Q: What chemical problem does this site pose?

A: The target, a DUF1801 domain-containing protein from Serratia, presents helices and loops where nonpolar side chains lie among polar and charged ones. An antibody Fv must cover the greasy parts without burying polar groups that lack partners. All structures and outcomes here are computed, not measured.

Q: The target sequence is: MVQQVRRIAAACGNGVTESVKYGGIMFAHSQFFCGVFAYRHHVTVEFGHGYRLADSHNQLEGSGQYRRHIKLHSPAEVKSKHLADYIQQAYALTTG

The starting Fv is: VH: EVKLVESGGDLVKPGGSLKLSCAASGFTFSNSIMSWVRQTPDKRLEWVATIFPIFGTTYYPDSVKGRFTISRDNAKNTLYLQIDSLKSEDTAIYFCARVGYGIPLDYWGQGTSVTVSS VL: DIVMTQSPATLSVTPGDRVSLSCRASQTVNLNLHWYQQKSHESPRLLIKFASELASGIPSRFSGSGSGSDFTLSINSVEPEDVGVYYCQNTRSGPYTFGGGTKLEIK

This is the structural model for those sequences.
Amino acid sequence: MVQQVRRIAAACGNGVTESVKYGGIMFAHSQFFCGVFAYRHHVTVEFGHGYRLADSHNQLEGSGQYRRHIKLHSPAEVKSKHLADYIQQAYALTTG
Amino acid sequence: EVKLVESGGDLVKPGGSLKLSCAASGFTFSNSIMSWVRQTPDKRLEWVATIFPIFGTTYYPDSVKGRFTISRDNAKNTLYLQIDSLKSEDTAIYFCARVGYGIPLDYWGQGTSVTVSS
Amino acid sequence: DIVMTQSPATLSVTPGDRVSLSCRASQTVNLNLHWYQQKSHESPRLLIKFASELASGIPSRFSGSGSGSDFTLSINSVEPEDVGVYYCQNTRSGPYTFGGGTKLEIK
């Protein structure tokens, strides 16, 4: 699961960098746009500005004002939860 | 500078087909989420298609789903809209637009005019 | 579908006036509301993103406010070049619907 997320984030553009922080991997293009965190039974993808993402698939979770996340319990959920579309939107927030 | 130039608009009969093109320059097209938006004669704006760059995932409103097909050629920096089974309500100016800073459309082309008339 | 309702339909003003344009959503769109300006014979351009953030190159006389379902575009001191139609757009979820527009004109 983590490697699938890394491939998607890297595919967004040539300027995407990775750093290890807060027990996970943070992805940046001038600024951070998402992170991936592995737990015992799931992987969480976090969006610091998740409130700005369109949620047409109703996959975003989180009760805070700004942050949203998507939990992945299997490799198949990367596709079935439309993770690539959310990550591409988050990357686009860094281009403006 | 960002440029989007649409072409392929024409006068067509109901039931006909048309393929619109949008030539893009001044930005990395292959990394960009792209959309088509149309403006009907009464000046209303209507989103009609979006395409994502990595897997080519596409989204449409129900009003055009099954008749419209958005596609892209990253090697040619070109966005397309195939319009099939044309109806009179498809008469509009069709704009190519870039999605920047989330979903909002930060750059728009000049538009290409489609008229569906018997 | 989220219906976006703009008012007034037409607003006639004198240069220098402060004006406010209303946009209401049929259900919450949080901050996923954007404003566009379309001048005569031109394509739309982005003015305000995410309710209140000025787009690149937009004069500071433009401002946006609101959240949830009630939003306002304000022009602090209208200039003759501001004549055109102003549209709001929902991007909370698809379809990404536009309002019907408010036409701004000079008396």
């Amino acid at each position: 699961m983590v490697q699938q997320v890394r491939r998607i984030a890297a595919a967004c553009g040539n300027g995407v960098t990775e750093s290890v922080k807060y027990g996970g991997i943070m992805f940046a293009h001038s600024q951070f746009f998402c992170g991936v965190f592995a737990y015992r039974h799931h992987v969480t993808v976090e969006f610091g500005h998740g409130y700005r993402l369109a949620d047409s698939h109703n996959q975003l979770e989180g009760s805070g004002q700004y942050r949203r996340h998507i939990k992945l319990h299997s490799p198949a959920e990367v596709k079935s939860k439309h993770l690539a579309d959310y990550i591409q939107q988050a990357y686009a927030l860094t281009t403006g | 500078e960002v440029k989007l130039v649409e072409s392929g608009g024409d006068l067509v009969k109901p039931g006909g087909s048309l393929k619109l093109s949008c030539a893009a320059s001044g930005f990395t097209f292959s990394n960009s989420i792209m959309s088509w938006v149309r403006q009907t004669p009464d000046k209303r704006l209507e989103w009609v298609a979006t395409i994502f760059p990595i897997f080519g995932t596409t989204y449409y409103p129900d009003s055009v789903k099954g008749r419209f097909t958005i596609s892209r050629d990253n090697a040619k920096n070109t966005l397309y809209l195939q319009i099939d089974s044309l109806k009179s309500e498809d008469t509009a100016i069709y704009f190519c637009a870039r999605v920047g800073y989330g979903i909002p459309l930060d750059y728009w082309g000049q538009g290409t005019s489609v008229t569906v008339s018997s | 579908d989220i219906v976006m309702t703009q008012s007034p339909a037409t607003l006639s003003v004198t240069p220098g006036d402060r004006v406010s344009l209303s946009c209401r959503a049929s259900q919450t769109v949080n901050l996923n509301l954007h404003w566009y300006q379309q001048k005569s014979h031109e394509s739309p351009r982005l003015l305000i993103k995410f309710a209140s953030e000025l787009a690149s190159g937009i004069p500071s006389r433009f401002s946006g406010s609101g959240s949830g379902s009630d939003f306002t575009l304000s022009i602090n001191s209208v200039e003759p070049e501001d004549v055109g139609v102003y549209y709001c757009q929902n991007t909370r979820s698809g379809p990404y619907t536009f309002g019907g527009g408010t036409k701004l004109e000079i008396k």

How are residues identified?

A: Numbering runs sequentially along each chain, not by an antibody scheme. Binder residues carry VH or VL; the rest are the target's. Each variant is made from, and compared with, the reference, meaning the best design so far.

Q: What do VH Asn31Ser and VL Asn32Phe do together?

A: They are predicted to boost binding, and this variant becomes the reference. In CDR-H1, VH Asn31 only grazes the target, whereas serine hydrogen-bonds to the Cys12 backbone. In CDR-L1, VL position 32 trades a hydrogen bond to the Tyr51 backbone for ring packing against Arg52, Leu53 and Ala54. Either mutation could be responsible.

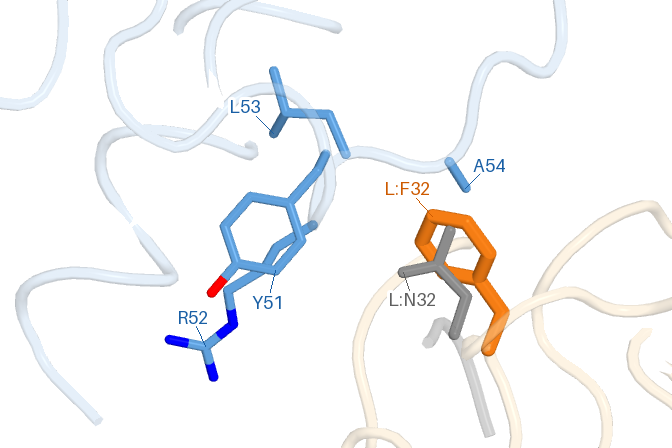
VL Asn32Phe beside Tyr51, Arg52, Leu53 and Ala54, with the old side chain gray, the new one orange and target residues blue. Each close-up shows one of several predicted models, with close polar atoms joined by dashes; the discussion ignores those that don't recur across predictions.

Q: What about VH Tyr101Leu with VL Thr91Ile?

A: The predicted loss is large, and no reliable binding mode emerges. In the reference, VH Tyr101 of CDR-H3 rests against Ser56 and Gln89 and hydrogen-bonds to His57, while VL Thr91 of CDR-L3 just brushes Ala54. Leucine cannot make that side-chain bond, a plausible cause, though the isoleucine may also contribute.

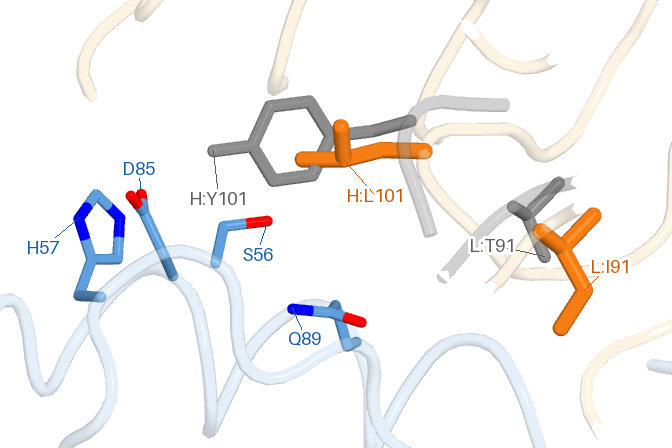
VH Tyr101Leu and VL Thr91Ile, with Ser56, His57, Asp85 and Gln89.

Q: And VH Ile103Phe with VL Phe32Trp?

A: This pair ranks far worse, leaving the complex's arrangement uncertain. VH Ile103, in CDR-H3, had contacted Gln89 and Leu93, and VL Phe32 the Arg52 to Ala54 stretch. Both replacements are bulkier, so crowding at either site is possible.

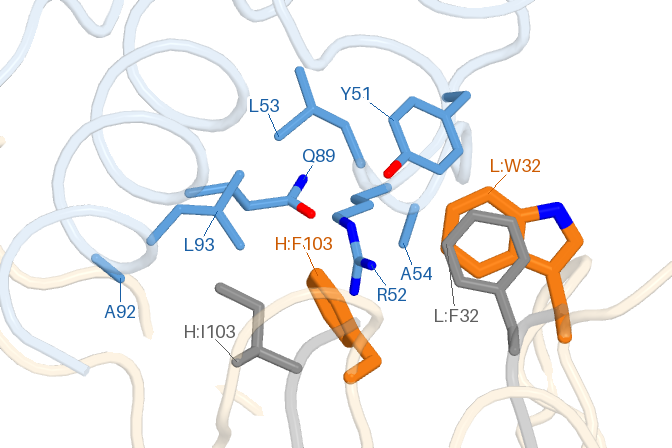
VH Ile103Phe and VL Phe32Trp near Arg52, Leu53, Ala54, Gln89 and Leu93.

Q: How does VH Pro53Tyr fare, in CDR-H2?

A: The predicted effect is positive, and the reference now includes it. Proline touches Gln88; tyrosine keeps that contact, reaches Cys12 and gains a backbone hydrogen bond to Gln88. The broad ring probably covers more surface, and replacing proline also frees a backbone NH.

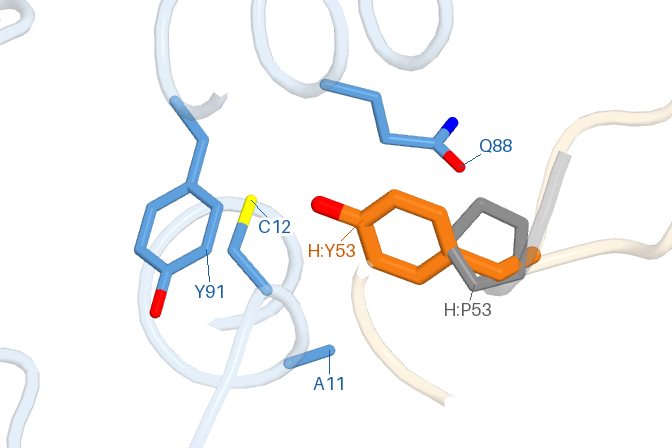
VH Pro53Tyr with Ala11, Cys12, Gln88 and Tyr91.

Q: What happens next door with VH Ile54Ala?

A: It is predicted to diminish binding sharply. Isoleucine lies against Ile8, Ala11, Cys12 and Gln88. Alanine keeps the Gln88 contact and backbone hydrogen bond but loses the others, which suggests that filling this nonpolar patch matters greatly.

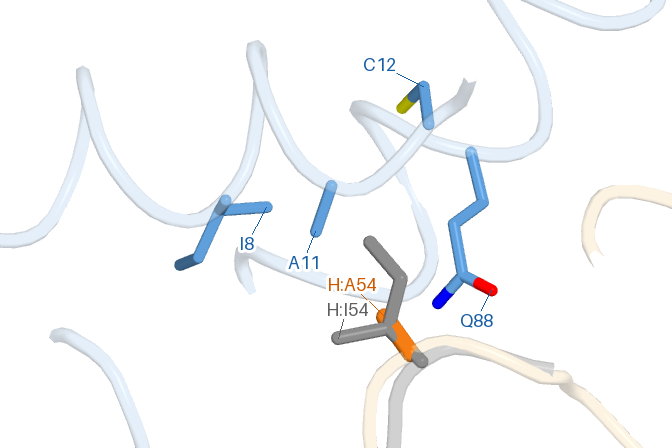
VH Ile54Ala facing Ile8, Ala11, Cys12 and Gln88.

Q: What does VH Tyr53His do?

A: It brings a large predicted loss, and the Fv cannot be placed with confidence. Histidine's smaller, more polar ring may be a poor substitute for tyrosine against Cys12 and Gln88.

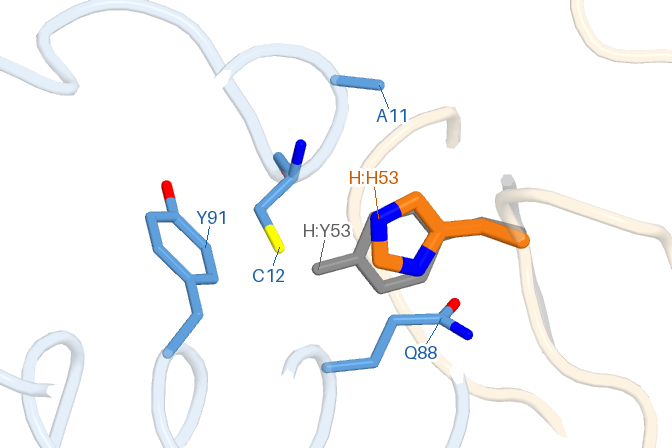
VH Tyr53His near Ala11, Cys12, Gln88 and Tyr91.

Q: And VH Tyr53Thr?

A: It ranks worse. Threonine retains the backbone hydrogen bond to Gln88 and adds one through its side chain, but the packing on Cys12 and Gln88 disappears. The extra bond apparently does not replace the ring's coverage.

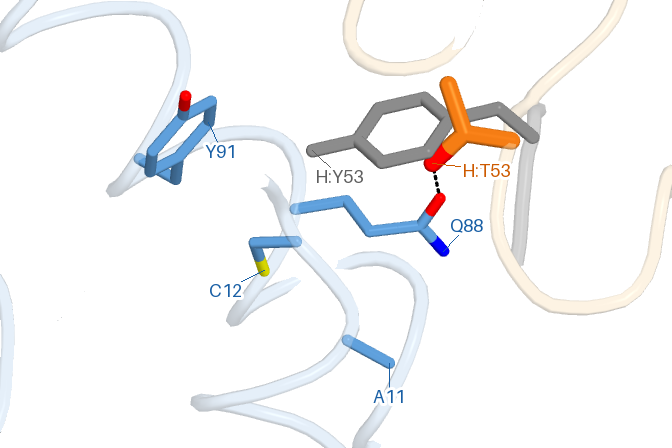
VH Tyr53Thr alongside Ala11, Cys12, Gln88 and Tyr91.

Q: What follows from VH Ile33Lys with VH Tyr53Ser?

A: The predicted effect is strongly negative, with no trustworthy geometry for the complex. Both original residues lean on Gln88, VH Ile33 doing so from CDR-H1. Lysine may bury a charge and serine gives up the ring, but their effects cannot be separated.

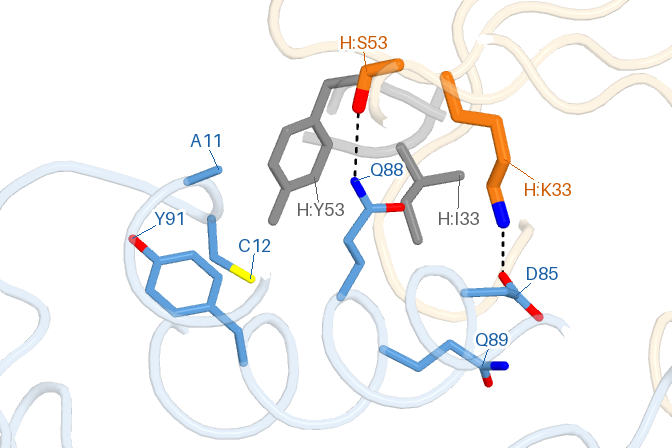
VH Ile33Lys and VH Tyr53Ser around Cys12, Asp85, Gln88 and Gln89.

Q: How about VH Ile103Val?

A: This gives a predicted gain and becomes the reference. Isoleucine by now packs only on Gln89; valine, a carbon shorter, meets both Gln89 and Leu93. Elsewhere, VH Phe55 picks up Ile8, and VH Tyr101 shifts its packing from Gln89 to Ser56. The smaller side chain may let the surfaces settle together.

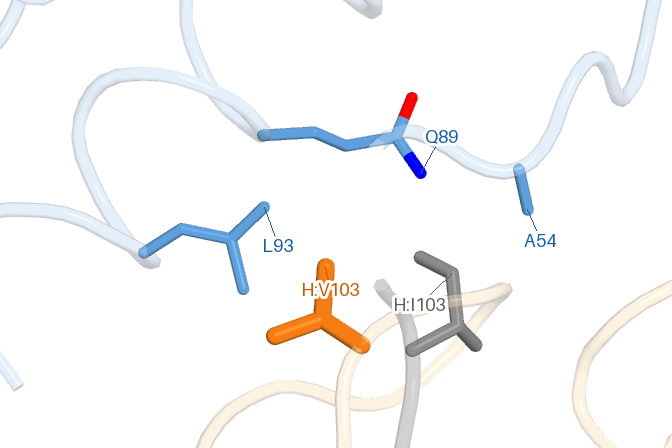
VH Ile103Val with Ala54, Gln89 and Leu93.

Q: What about VH Ile33Leu with VH Phe52Arg?

A: The variant ranks far worse, and its placement is unresolved. Both original residues cover Gln88 and Gln89, and VH Phe52 of CDR-H2 also covers Asp85. Arginine might pair with that aspartate, but it sacrifices an aromatic face, while leucine changes the branching. Either could spoil the fit.

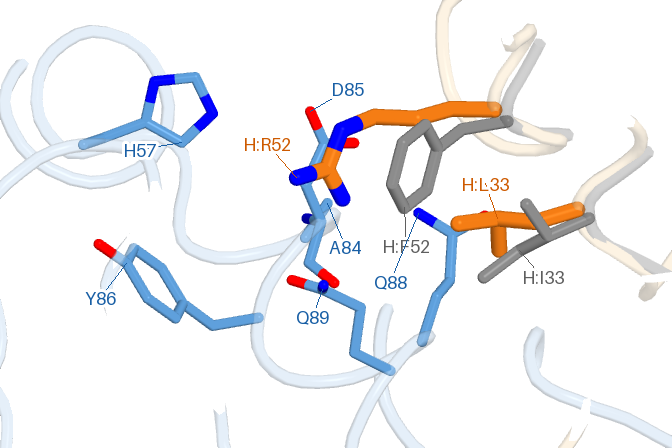
VH Ile33Leu and VH Phe52Arg, laid onto the earlier design's pose, near Asp85, Gln88 and Gln89.

Q: And VH Tyr53Arg with VH Val99Leu?

A: Together they are predicted to diminish binding greatly. Tyrosine packs on and hydrogen-bonds with Cys12 and Gln88; arginine instead bonds to the Ala11 backbone. In CDR-H3, VH Val99 skims Ala92, while leucine makes no lasting contact. VH Ile33 and VH Phe52 also lose Gln89. The missing ring is a likely factor, though not isolated here.

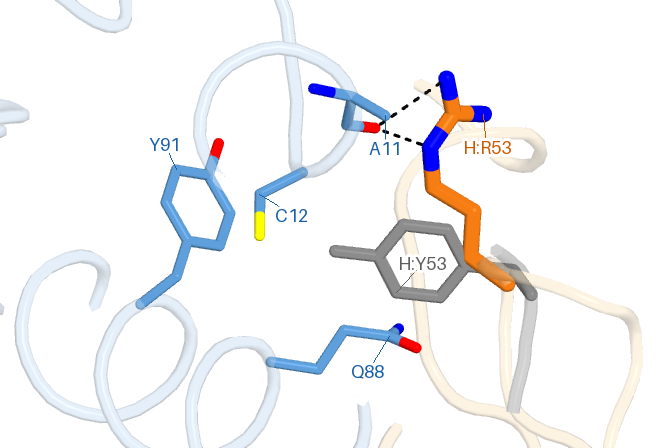
VH Tyr53Arg beside Ala11, Cys12, Gln88 and Tyr91.

Q: What do VH Ser32Tyr and VH Asp106Ser change?

A: The predicted effect is about neutral, so the reference stands. Neither original residue, in CDR-H1 and CDR-H3 respectively, touches the target consistently. Tyrosine reaches Thr95 and serine grazes Gly96, peripheral contacts that seem to add little.

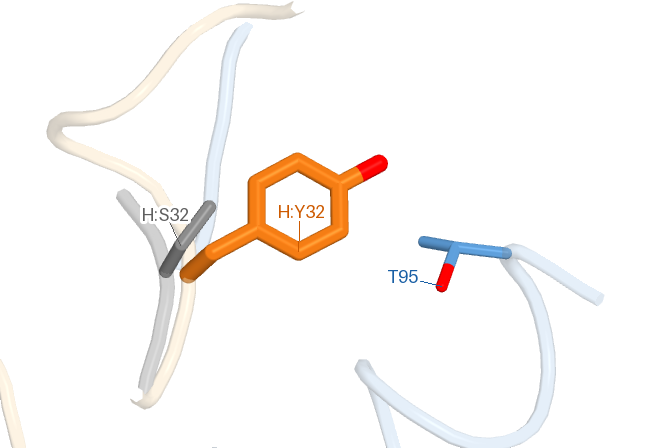
VH Ser32Tyr next to Thr95.

Q: How do VL Phe32Asn and VL Ser93Thr fare?

A: They rank about level with the reference and are not kept. The restored asparagine exchanges ring packing on Arg52, Leu53 and Ala54 for a hydrogen bond to the Arg52 backbone. VL position 93, in CDR-L3, makes no stable contact either way. This loop seems to accept either packing or a polar partner.

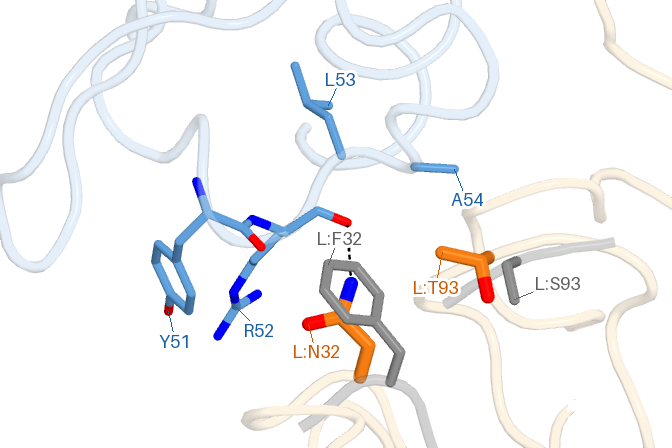
VL Phe32Asn and VL Ser93Thr, with Tyr51, Arg52, Leu53 and Ala54.

Q: What is the effect of VH Tyr59Gly?

A: A predicted loss. This CDR-H2 tyrosine both packs against and hydrogen-bonds to His57 and Asp85, and glycine does neither. The bonds from VH Tyr101 to His57 and VL Tyr96 to Ser56 also vanish, suggesting that the ring supports a wider polar network.

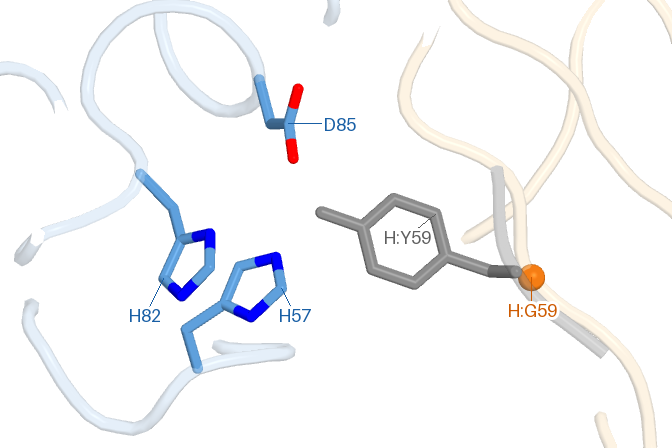
VH Tyr59Gly opposite His57, His82 and Asp85.

Q: And VH Tyr53Lys?

A: The predicted effect is strongly negative, and no dependable complex forms in the model. A flexible, charged chain presumably cannot reproduce tyrosine's fit against the uncharged Cys12 and Gln88.

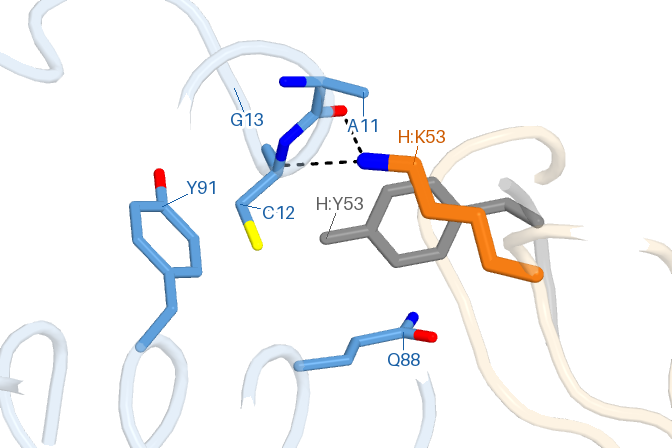
VH Tyr53Lys near Ala11, Cys12, Gly13, Gln88 and Tyr91.

Q: Which design is best overall?

A: The one carrying VH Asn31Ser, VH Pro53Tyr, VH Ile103Val and VL Asn32Phe. It ranks far better than the start, with a confidently predicted interface.

Its sequence is: VH: EVKLVESGGDLVKPGGSLKLSCAASGFTFSSSIMSWVRQTPDKRLEWVATIFYIFGTTYYPDSVKGRFTISRDNAKNTLYLQIDSLKSEDTAIYFCARVGYGVPLDYWGQGTSVTVSS VL: DIVMTQSPATLSVTPGDRVSLSCRASQTVNLFLHWYQQKSHESPRLLIKFASELASGIPSRFSGSGSGSDFTLSINSVEPEDVGVYYCQNTRSGPYTFGGGTKLEIK

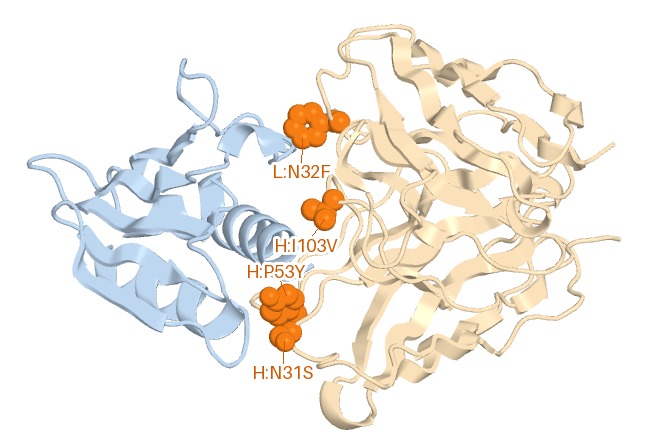
The final complex, target pale blue and binder pale orange, with side chains that differ from the start as orange spheres.

Q: What does this target want from a binder?

A: The predictions favor tyrosine at VH 53 against Cys12 and Gln88, a substantial nonpolar side chain such as isoleucine at VH 54 over Ile8 and Ala11, a compact valine at VH 103 by Gln89 and Leu93, and tyrosine at VH 59 for His57 and Asp85. Paired mutations suggest, less firmly, keeping VH Ile33 and VH Phe52 over the glutamines and VH Tyr101 beside His57. VL Phe50 packing and a VL Glu53 salt bridge engage Arg52, though neither is varied, while VL 32 appears to take phenylalanine or asparagine.

The predictions disfavor small, charged or histidine replacements at VH 53, stripping back VH 54 or VH 59, and enlarging VH 103 and VL 32 together.